An antibody Fv against the PurS subunit of phosphoribosylformylglycinamidine synthase

The target is PurS, a subunit of phosphoribosylformylglycinamidine synthase, from Bacillota bacterium; the sequence used may be a single domain of it: MKFQGKIKIKLRPSILDPHAHATMKVLQTQGYSNVESLLIGKFMEVVVEAPSLEEAENLIHLLCQEVLTNPIMEDYELEVREV
The starting design is an antibody Fv, with its heavy chain marked H:, its light chain marked L:, and each chain numbered sequentially from its own first residue: VH: QVQLVQSGAEVKKPGASVKVSCKASGYTSTIYIIHWVRQAPGQGLEWMGWILTYLGLKNYAQKFQGRVTMTRDTSISTAYMELSRLRSDDTAVYYCARFAIKAAGRWVKVMAYWGQGTLVTVSS VL: DIQMTQSPSSLSASVGDRVTITCRASQSVSDFLNWYQQKPGKAPKLLIYAADNLQSGVPSRFSGSGSGTDFTLTISSLQPEDFATYYCQQDGALPYTFGQGTKVEIK

Here is the predicted structure of the unmutated complex.
């Protein structure tokens, strides 16, 4: 059976994001001083073969922690569905 | 009950290879990771790598890259670790360990279940 | 590689004593820190996972605390069966690494 994982990845709050910081500076320089915060993350979609939804979730969580993210620096959220 | 049973002790000469097996039982999932960890006499623990049994995906510690090969046979629930070009400082007890993907409703990756260990002695 | 440094390297204590072992990571491992007990001739046994979670079947006298770089294993009232070597281990970054171990001897 095939399953799709939708993965939202963002830096942990304690980690400075240079891209978000630089983008905020540009916004403020251009007069958008009412922008209070900016968060920039990654989105990944992965399709896996697995025998069940539960085993697909376990596999994709493993891939997130070991390959797709840096778990020390990044948080992720996962949604899995059969496709 | 989850159990990991390893193959017996081995004596090897420098330059040879050794292949240690780790048979898993009592599992409800067909998808799991087996870690390999070694411990030289009187020393601490050293992580060697892991293998995902379902797909055969692997990750080796850089120190062992090029000398270690991790494989599995899913039909008999057995993982293997082969170490080649053995040296005397490869003398150690070799452990397989499986981490729990979920514990108490949380997704975690801990080495909760360990094999009994396999002593590999490398001497001339 | 993330170095894990335990303190002390060894200690002697009496039954009933409170024992504290510390583990320091060379860079943050968040809460990806586990503690193991190992007795001579035996495989390691998981005690604590994710810094402060007690593994099933482990006595409640064991507890863990910390996050980031500084972690502590505490045995609230030392028992004769707690004679062992204790290891911390990070699983936040590859390669996974262990502390050098802390040997606990009962007086």
């Amino acid at each position: 059976m095939k399953f799709q994982g939708k993965i939202k990845i963002k830096l942990r709050p304690s980690i400075l994001d240079p891209h978000a910081h630089a983008t905020m500076k540009v916004l403020q320089t251009q007069g958008y001083s009412n922008v209070e915060s900016l968060l920039i993350g990654k989105f990944m979609e992965v399709v896996v073969e697995a025998p069940s939804l539960e085993e697909a979730e376990n596999l994709i969580h493993l891939l997130c922690q070991e390959v797709l993210t840096n778990p020390i620096m990044e948080d992720y959220e996962l949604e899995v569905r059969e496709v | 009950q989850v159990q990991l049973v390893q193959s017996g002790a081995e004596v090897k000469k420098p330059g040879a290879s050794v292949k240690v097996s780790c048979k898993a039982s009592g599992y409800t999932s067909t998808i799991y990771i087996i870690h390999w960890v070694r411990q030289a006499p009187g020393q601490g623990l050293e992580w060697m790598g892991w293998i995902l049994t379902y797909l055969g995906l692997k990750n080796y510690a850089q120190k062992f890259q090029g000398r270690v090969t991790m494989t599995r046979d899913t039909s008999i629930s057995t993982a293997y670790m082969e170490l080649s070009r053995l040296r005397s400082d490869d003398t150690a007890v070799y452990y397989c360990a499986r981490f729990a993907i979920k514990a108490a409703g949380r997704w975690v990756k801990v080495m909760a279940y360990w094999g009994q260990g396999t002593l590999v002695t490398v001497s001339s | 590689d993330i170095q894990m440094t335990q303190s002390p390297s060894s200690l002697s204590a009496s039954v009933g004593d409170r024992v504290t072992i510390t583990c320091r990571a060379s860079q943050s491992v968040s809460d990806f820190l586990n503690w193991y007990q190992q007795k001579p001739g035996k495989a390691p046994k998981l005690l604590i996972y994710a810094a402060d979670n007690l593994q099933s079947g482990v006595p409640s006298r064991f507890s863990g605390s910390g996050s980031g770089t500084d972690f502590t294993l505490t045995i609230s009232s030392l028992q004769p069966e707690d004679f062992a070597t204790y290891y911390c281990q990070q699983d936040g970054a590859l390669p996974y690494t262990f502390g050098q171990g802390t040997k606990v001897e009962i007086k």
No laboratory measurement stands behind what follows: the structures and the effects on binding are all computational predictions.

The first mutant carried two replacements, H:Trp107Thr in CDR-H3 and L:Ser28Trp in CDR-L1. H:Trp107 packed against His61, Leu62 and Gln65 of the target, while L:Ser28 only grazed the target's Ile72. Our model suggests that this pair of replacements hinders recognition of the target, so the starting design remained the running best. The mutant's pose was too uncertain to read new contacts from. Threonine is much smaller than tryptophan and has no aromatic ring, so lost packing at H:107 is a likely reason, though L:Ser28Trp was not tested separately.

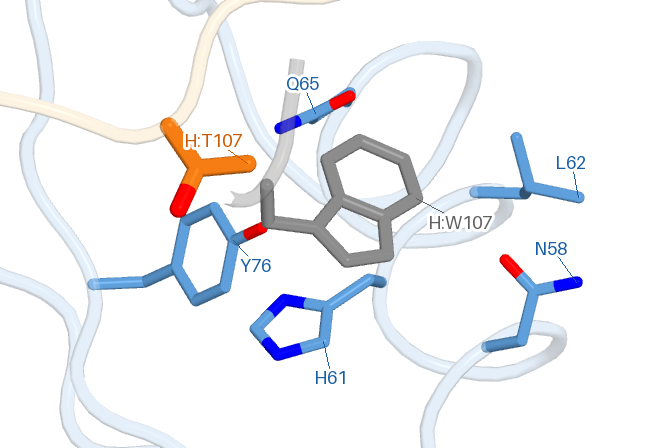
Close-up of H:Trp107Thr, with the old side chain in gray, the new one in orange and target residues, including His61, Leu62 and Gln65, in blue. These views use one predicted model apiece and draw its polar contacts as dashes; the text counts only contacts that most of the models share.

The next mutant combined H:Tyr54Gly and H:Leu55Phe in CDR-H2 with H:Lys109Glu in CDR-H3. H:Tyr54 lay at the edge of the target's Glu49 and Ala50, and H:Leu55 made slight contact with its Leu59. H:Lys109 did more, packing on Gln65 and forming a salt bridge with Glu66 of the target. The triple replacement is expected to weaken binding, and it was set aside. No reliable pose came with it. The probable reason is charge: a glutamate at H:109 would put a negative side chain where a positive one had paired with the acidic Glu66.

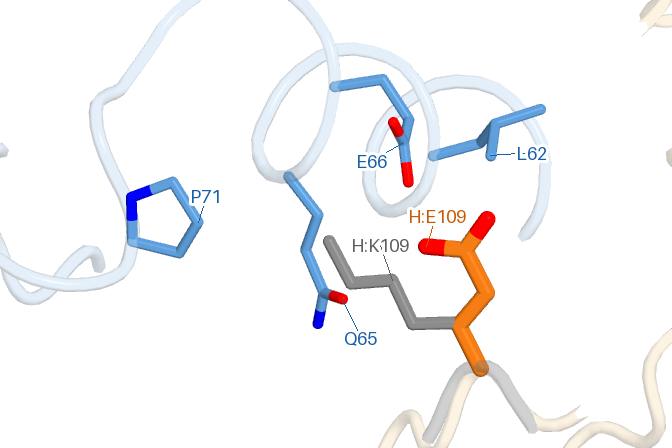
Close-up of H:Lys109Glu, with the variant laid onto the earlier design's pose, near target residues Leu62, Gln65, Glu66 and Pro71.

Four replacements followed together: H:Trp50Lys in CDR-H2, H:Lys109Val in CDR-H3, L:Ser30Glu in CDR-L1 and L:Tyr96Asn in CDR-L3. Three of the original residues met the target's Glu66: H:Trp50 by a hydrogen bond and packing, H:Lys109 by its salt bridge, and L:Tyr96 by a hydrogen bond. L:Ser30 sat close to the target's Arg12 with little contact. Predicted consequence of the four replacements: weakened binding, with the starting design still the running best. The new side chains could not be placed with confidence. Valine carries no charge, so losing the salt bridge to Glu66 may have contributed, but the individual costs cannot be separated.

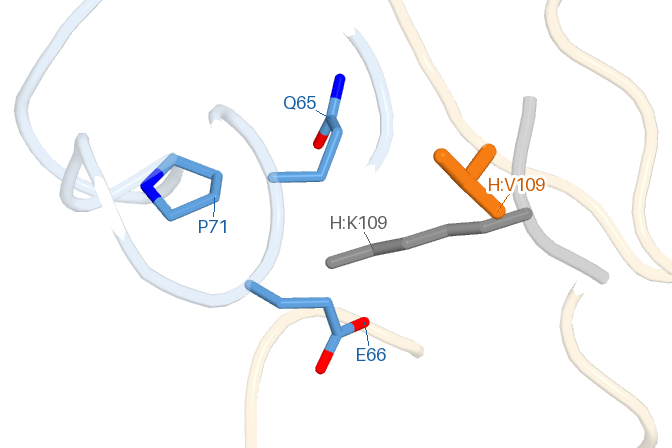
Close-up of H:Lys109Val, with target residues Gln65, Glu66 and Pro71.

Attention then moved to CDR-H1, where the mutant had H:Thr30Arg and H:Ile31His. H:Thr30 made hydrogen bonds to the target's Glu55 through both its backbone and its side chain. Beside it, H:Ile31 packed on Glu55 and also made a backbone hydrogen bond to it. Flag on H:Thr30Arg with H:Ile31His: a possible loss of affinity, by prediction, and the pair was not kept. The modelled pose was not dependable enough to show what replaced those contacts. Charge alone does not account for the result, since an arginine near an acidic residue would not be an obvious handicap.

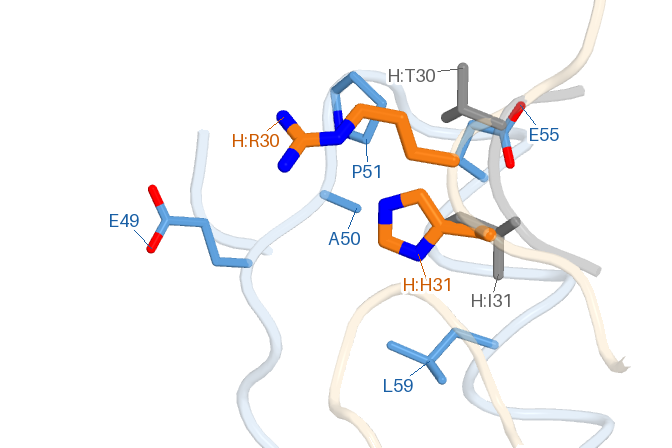
Close-up of H:Ile31His and H:Thr30Arg, with target residues Glu49, Ala50, Pro51, Glu55 and Leu59.

Another pair joined H:Ile31Leu in CDR-H1 to H:Tyr54Lys in CDR-H2. The isoleucine still held its packing and backbone hydrogen bond at the target's Glu55, and H:Tyr54 still skirted Glu49 and Ala50. With H:Ile31Leu and H:Tyr54Lys, predicted binding comes out weaker than for the running best, which stayed unchanged. Once more the model gave no trustworthy interface for the mutant. Leucine is as greasy as isoleucine and the same size, so the loss of the tyrosine's aromatic ring at H:54 is the more likely cause, although the pair was never split.

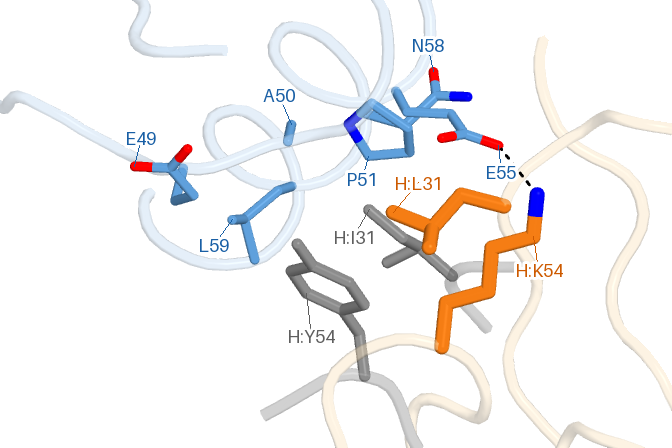
Close-up of H:Ile31Leu and H:Tyr54Lys, with target residues Glu49, Ala50, Pro51, Glu55, Asn58 and Leu59.

One replacement in each chain came next, H:Ser29Leu in CDR-H1 and L:Phe32Leu in CDR-L1. H:Ser29 had a hydrogen bond to the target's Glu55, and L:Phe32 packed on its Pro71. For the H:Ser29Leu and L:Phe32Leu variant, the predicted binding affinity improves, and this mutant became the running best. H:Leu29 gave up the hydrogen bond but packed on Glu54, Glu55 and Asn58 of the target. L:Leu32 packed on both Pro71 and Ile72, where L:Ser30 now packed as well, and H:Ile33 gained packing on Glu66. The broader nonpolar contact may explain the gain, but the two replacements were not tested apart.

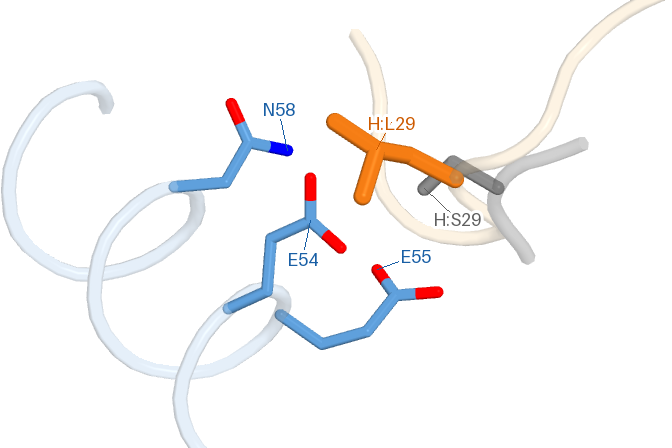
Close-up of H:Ser29Leu, with target residues Glu54, Glu55 and Asn58.

On that new background, the mutant carried H:Tyr32Trp in CDR-H1 and H:Lys109His in CDR-H3. H:Tyr32 made only marginal contact with the target's Leu62, whereas H:Lys109 packed on Gln65 and kept its salt bridge with Glu66. Our model suggests that this pair hinders recognition of the target, and neither replacement was carried forward. The predicted pose was again too unsure to describe. Histidine is usually only partly charged near neutral pH, so a weaker attraction to Glu66 is a plausible reason.

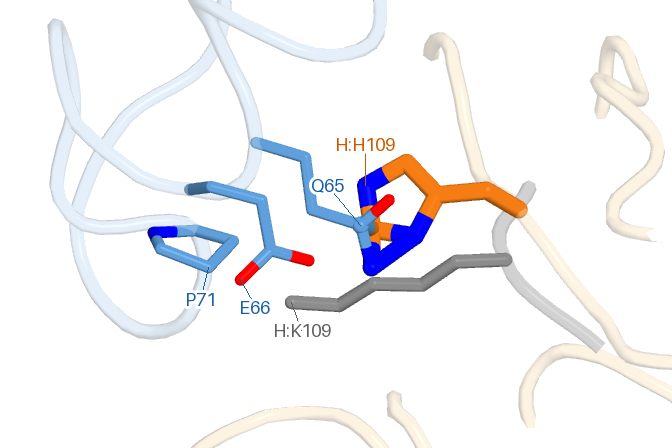
Close-up of H:Lys109His, with target residues Gln65, Glu66 and Pro71.

The following mutant had H:Phe99Ile in CDR-H3, L:Asp31Glu in CDR-L1 and L:Leu94Arg in CDR-L3. H:Phe99 packed on the target's Leu62, L:Asp31 formed a salt bridge with its Arg12, and L:Leu94 had no steady contact. These three replacements are expected to improve binding, and all three were carried forward in a new running best. H:Ile99 kept the packing on Leu62 and L:Glu31 kept the salt bridge with Arg12. L:Arg94 formed a salt bridge with the target's Glu66 and a side-chain hydrogen bond to that residue's backbone, and L:Tyr96 now packed on Glu66 too. H:Leu29 lost its packing on Asn58. The added positive charge opposite Glu66 is the likeliest source of the gain, though it was not isolated.

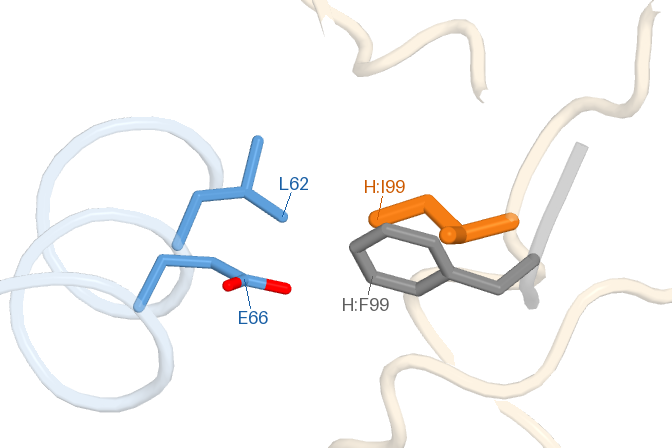
Close-up of H:Phe99Ile, with target residues Leu62 and Glu66.

Four replacements were then made at once: H:Leu52Trp in CDR-H2, H:Lys109Tyr in CDR-H3, and L:Ser30Leu and L:Leu32Gln in CDR-L1. H:Leu52 lightly touched the target's Leu59 and Leu62. H:Lys109 packed on Glu66, held its salt bridge there, and reached the backbone of Gln65 with a side-chain hydrogen bond. L:Ser30 packed on Ile72, and L:Leu32 on Pro71 and Ile72. Predicted consequence of the four: severely weakened binding, so the running best stood. The new interface could not be resolved with confidence. Removing the charge at H:109 and putting a polar glutamine against the nonpolar Pro71 and Ile72 could both have hurt.

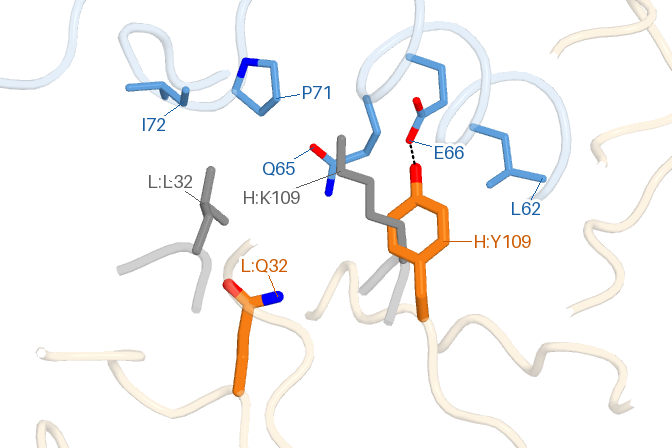
Close-up of H:Lys109Tyr and L:Leu32Gln, with target residues Leu62, Gln65, Glu66, Pro71 and Ile72.

The next mutant restored two starting residues, through H:Leu29Ser in CDR-H1 and L:Leu32Phe in CDR-L1, and added H:Gly56Asp in CDR-H2. H:Leu29 packed on the target's Glu54 and Glu55, L:Leu32 on Pro71 and Ile72, and H:Gly56 touched nothing steadily. Flag on these three replacements: a possible no-op for affinity, as predicted, and the running best was kept. H:Ser29 regained a hydrogen bond to Glu55, and L:Phe32 packed on Arg12, Pro71 and Ile72. H:Asp56 made no steady contact. H:Tyr54 gained packing on Leu59, while H:Ile31 lost its backbone hydrogen bond to Glu55. These gains and losses may have roughly balanced.

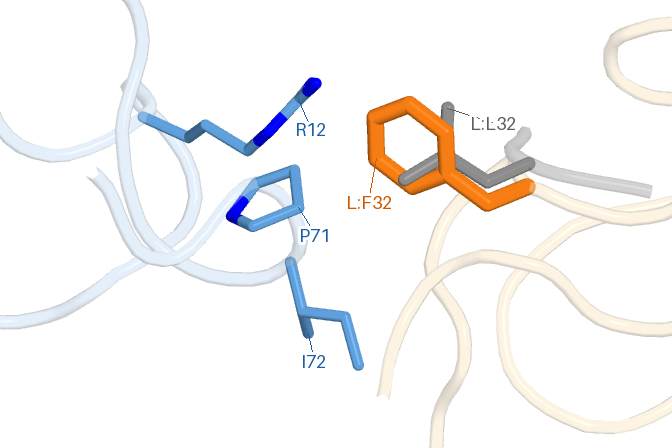
Close-up of L:Leu32Phe, with target residues Arg12, Pro71 and Ile72.

Two tyrosines changed in the mutant after that, H:Tyr32Leu in CDR-H1 and H:Tyr54Phe in CDR-H2. H:Tyr32 brushed the target's Leu62. In the running best, H:Tyr54 packed on Glu49 and Pro51, and its side chain made a hydrogen bond to the backbone of Glu49. With this pair, predicted binding comes out weaker than for the running best, and both tyrosines were retained. H:Leu32 had no steady contact, and H:Phe54 made only slight contact with Glu49. H:Trp107 also lost packing on the target's Glu57. Phenylalanine has no hydroxyl group, which accounts for the missing hydrogen bond, but not for how much each replacement cost.

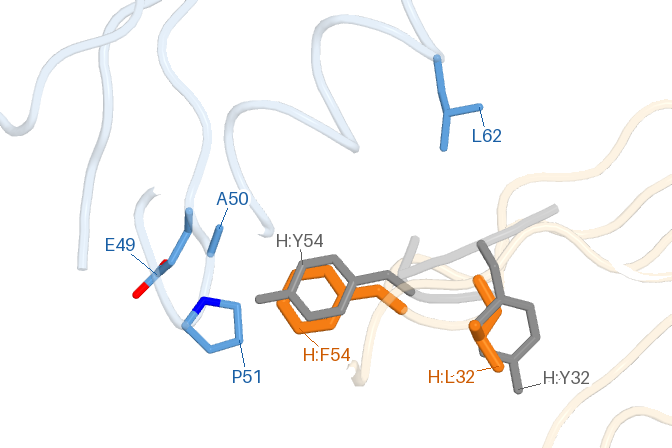
Close-up of H:Tyr54Phe and H:Tyr32Leu, with target residues Glu49, Ala50, Pro51 and Leu62.

Three neighbors in CDR-H3 were replaced next, as H:Ile101Ser, H:Val108Gln and H:Lys109His, along with L:Val29Phe in CDR-L1. H:Ile101 packed on the target's Asn58, and H:Lys109 retained its packing, hydrogen bond and salt bridge at Gln65 and Glu66. H:Val108 and L:Val29 made only faint contact, with Gln65 and Ile72 respectively. For this variant, the predicted binding affinity declines sharply, and the running best did not change. The antibody shifted on the target. H:Ser101 lost steady contact, and H:His109 kept only a hydrogen bond to Glu66. H:Gln108 gained hydrogen bonds to Asn58 and Gln65 and packing on Leu62 and Gln65, yet these did not make up the difference. The lost salt bridge and the smaller, polar serine are likely contributors.

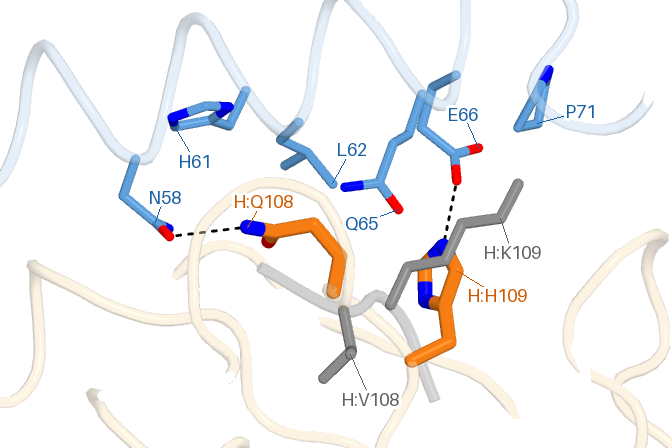
Close-up of H:Val108Gln and H:Lys109His, with target residues Asn58, His61, Leu62, Gln65, Glu66 and Pro71.

A two-chain mutant paired H:Tyr54Leu in CDR-H2 with L:Tyr96Glu in CDR-L3. H:Tyr54 still had its hydrogen bond and packing around Glu49 and Pro51 of the target, and L:Tyr96 both packed on Glu66 and hydrogen-bonded to it. Our model suggests that the pair strongly hinders recognition of the target, and it was dropped. H:Leu54 was left with slight contact at Glu49, and L:Glu96 sat close to Glu66. H:Ile99 lost its packing on Leu62, and H:Trp107 lost contacts with Glu57 and His61. Repulsion between the two glutamates is a likely part of the cause.

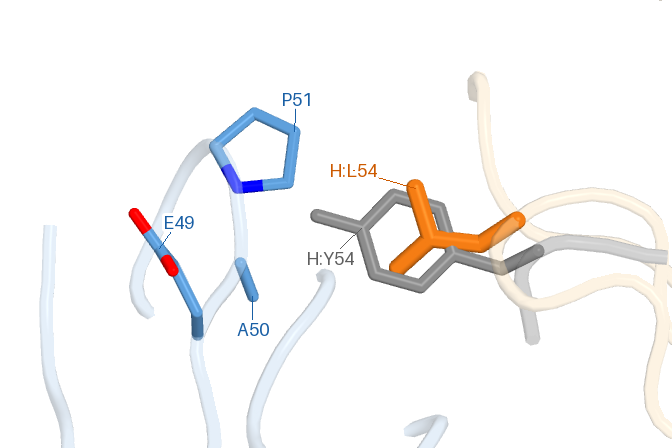
Close-up of H:Tyr54Leu, with target residues Glu49, Ala50 and Pro51.

The mutant that followed combined H:Thr30Val in CDR-H1 with H:Tyr54Phe and H:Leu55His in CDR-H2. H:Thr30 made its backbone and side-chain hydrogen bonds to the target's Glu55, H:Tyr54 kept its contacts with Glu49 and Pro51, and H:Leu55 packed on Leu59. This trio is expected to leave binding about as it was, and the running best was retained. H:Val30 kept the backbone hydrogen bond and packed on Pro51. H:Phe54 touched Glu49 and Pro51 only lightly, while H:His55 stayed packed on Leu59 and added a side-chain hydrogen bond to the backbone of Glu49. That new bond may have offset the one lost with the tyrosine hydroxyl.

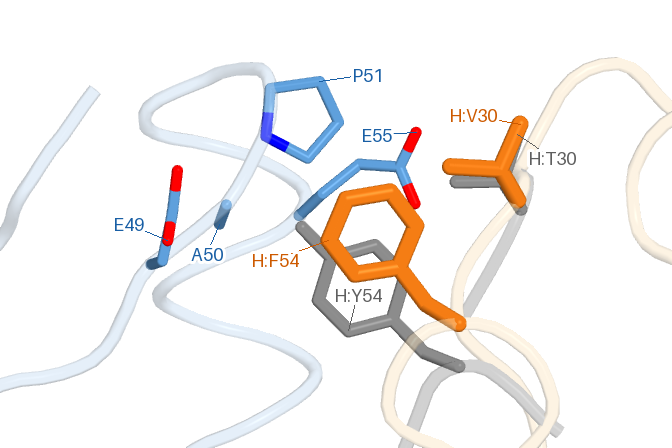
Close-up of H:Thr30Val and H:Tyr54Phe, with target residues Glu49, Ala50, Pro51 and Glu55.

Four replacements then fell at quiet positions: H:Ile34Ala in CDR-H1, H:Ala100Tyr and H:Val108Ile in CDR-H3, and L:Val29Ile in CDR-L1. H:Ile34 and H:Ala100 had no steady contact with the target, while H:Val108 and L:Val29 only just reached Gln65 and Ile72. Predicted consequence of the four: greatly strengthened binding, and together they formed the new running best. None of the four new side chains made more contact than the one it replaced. Elsewhere, H:Leu29 packed on Asn58 again, H:Ile31 added a backbone hydrogen bond to Asn58, and H:Ile101 moved its packing from Asn58 to His61. H:Trp107 lost packing on Glu57 and Asn58. These modest exchanges do not explain so large a gain.

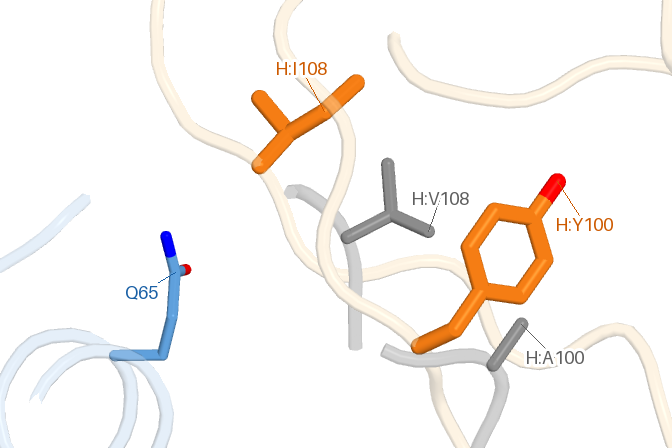
Close-up of H:Val108Ile and H:Ala100Tyr, with target residue Gln65.

Three more positions without steady target contact were changed next: H:Gly56Asp in CDR-H2, H:Ala104Asp in CDR-H3 and L:Asp52Ser in CDR-L2. Flag on this trio: a possible affinity loss, and a large one by prediction, so the running best held. The new residues made no steady contact either. H:Leu52 lost packing on the target's Leu59, and H:Ile101 lost packing on His61 and Gln65. That fits a weaker interface, but does not show which replacement disturbed it. H:Gly56Asp had also been part of a mutant predicted to bind about equally well, so it is not clearly to blame.

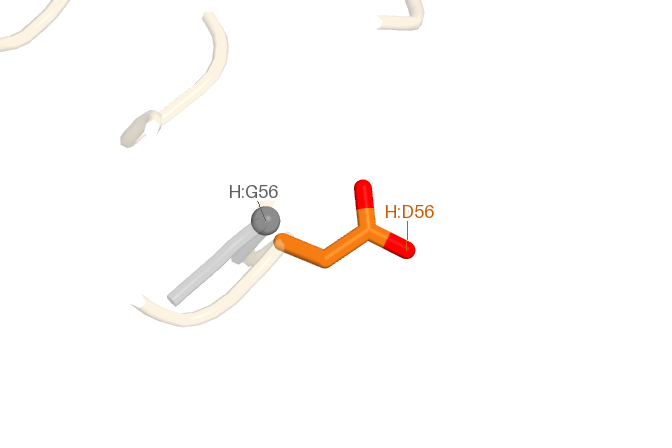
Close-up of H:Gly56Asp, where no target residue is near enough to be drawn.

The next mutant altered three isoleucines in CDR-H3, as H:Ile99Val, H:Ile101Thr and H:Ile108Thr, and one in CDR-L1, as L:Ile29Gln. H:Ile99 packed on the target's Leu62, and H:Ile101 on His61, Leu62 and Gln65. H:Ile108 and L:Ile29 had only slight contact, with Gln65 and Ile72. With these four, predicted binding comes out far weaker than for the running best, and the isoleucines stayed. H:Val99 and H:Thr101 were reduced to light contacts, and H:Arg106 lost its packing on Arg12 and its hydrogen bonds to the backbones of Pro71 and Glu74. New contacts from H:Trp107 to Asn58 and from H:Lys109 to the backbone of Gln65 did not compensate. Smaller or more polar side chains probably weakened the nonpolar packing.

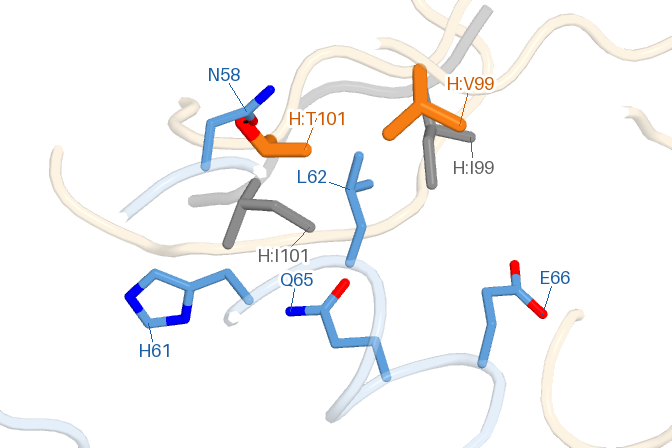
Close-up of H:Ile101Thr and H:Ile99Val, with target residues Asn58, His61, Leu62, Gln65 and Glu66.

The best design overall was therefore the mutant that added H:Ile34Ala, H:Ala100Tyr, H:Val108Ile and L:Val29Ile to the earlier gains, and it is predicted to bind far better than the starting design: VH: QVQLVQSGAEVKKPGASVKVSCKASGYTLTIYIAHWVRQAPGQGLEWMGWILTYLGLKNYAQKFQGRVTMTRDTSISTAYMELSRLRSDDTAVYYCARIYIKAAGRWIKVMAYWGQGTLVTVSS VL: DIQMTQSPSSLSASVGDRVTITCRASQSISELLNWYQQKPGKAPKLLIYAADNLQSGVPSRFSGSGSGTDFTLTISSLQPEDFATYYCQQDGARPYTFGQGTKVEIK

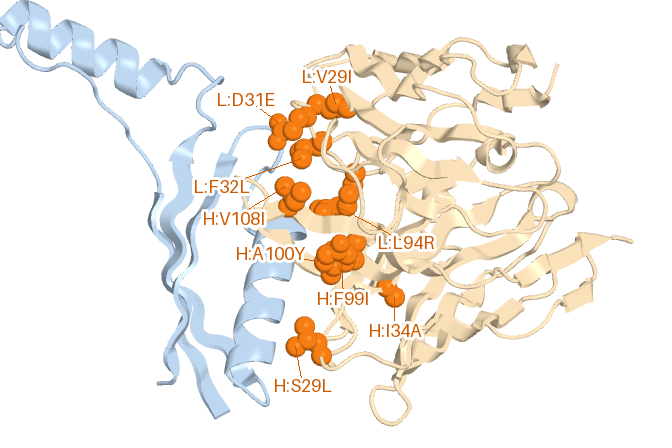
The whole final complex, with the target in pale blue, the binder in pale orange and the side chains that differ from the start as orange spheres.

Taken together, the predictions favor a binder that brings positive charge to the target's Glu66. H:Lys109 is the clearest case: glutamate, valine, histidine and tyrosine there all came with weaker predicted binding, though always alongside other replacements. L:Arg94 appears to add to the same attraction, and L:Tyr96 suits the spot with a ring and a hydrogen bond. Acidic side chains facing Glu66 are best avoided. An acid does fit at L:31, where it pairs with the target's Arg12.

Around His61, Leu62 and Gln65, the predictions favor nonpolar bulk from H:Ile99, H:Ile101 and H:Trp107; small or polar substitutes at H:101 and H:107 appeared only in weaker mutants. L:32 should also be nonpolar, as leucine and phenylalanine both served against Pro71 and Ile72, while glutamine appeared in a much weaker mutant. At H:54 an aromatic ring looks preferable: glycine, lysine and leucine all came with losses, and phenylalanine with one loss and one near tie.

Near Glu55, H:Ile31 is best left alone, since neither histidine nor leucine came with a gain. H:29 is more forgiving, accepting serine or leucine, and H:30 tolerated valine, which kept the backbone hydrogen bond. Finally, positions with little or no target contact still deserve care, because changes there accompanied both a large predicted gain and a large predicted loss that the contacts cannot fully explain.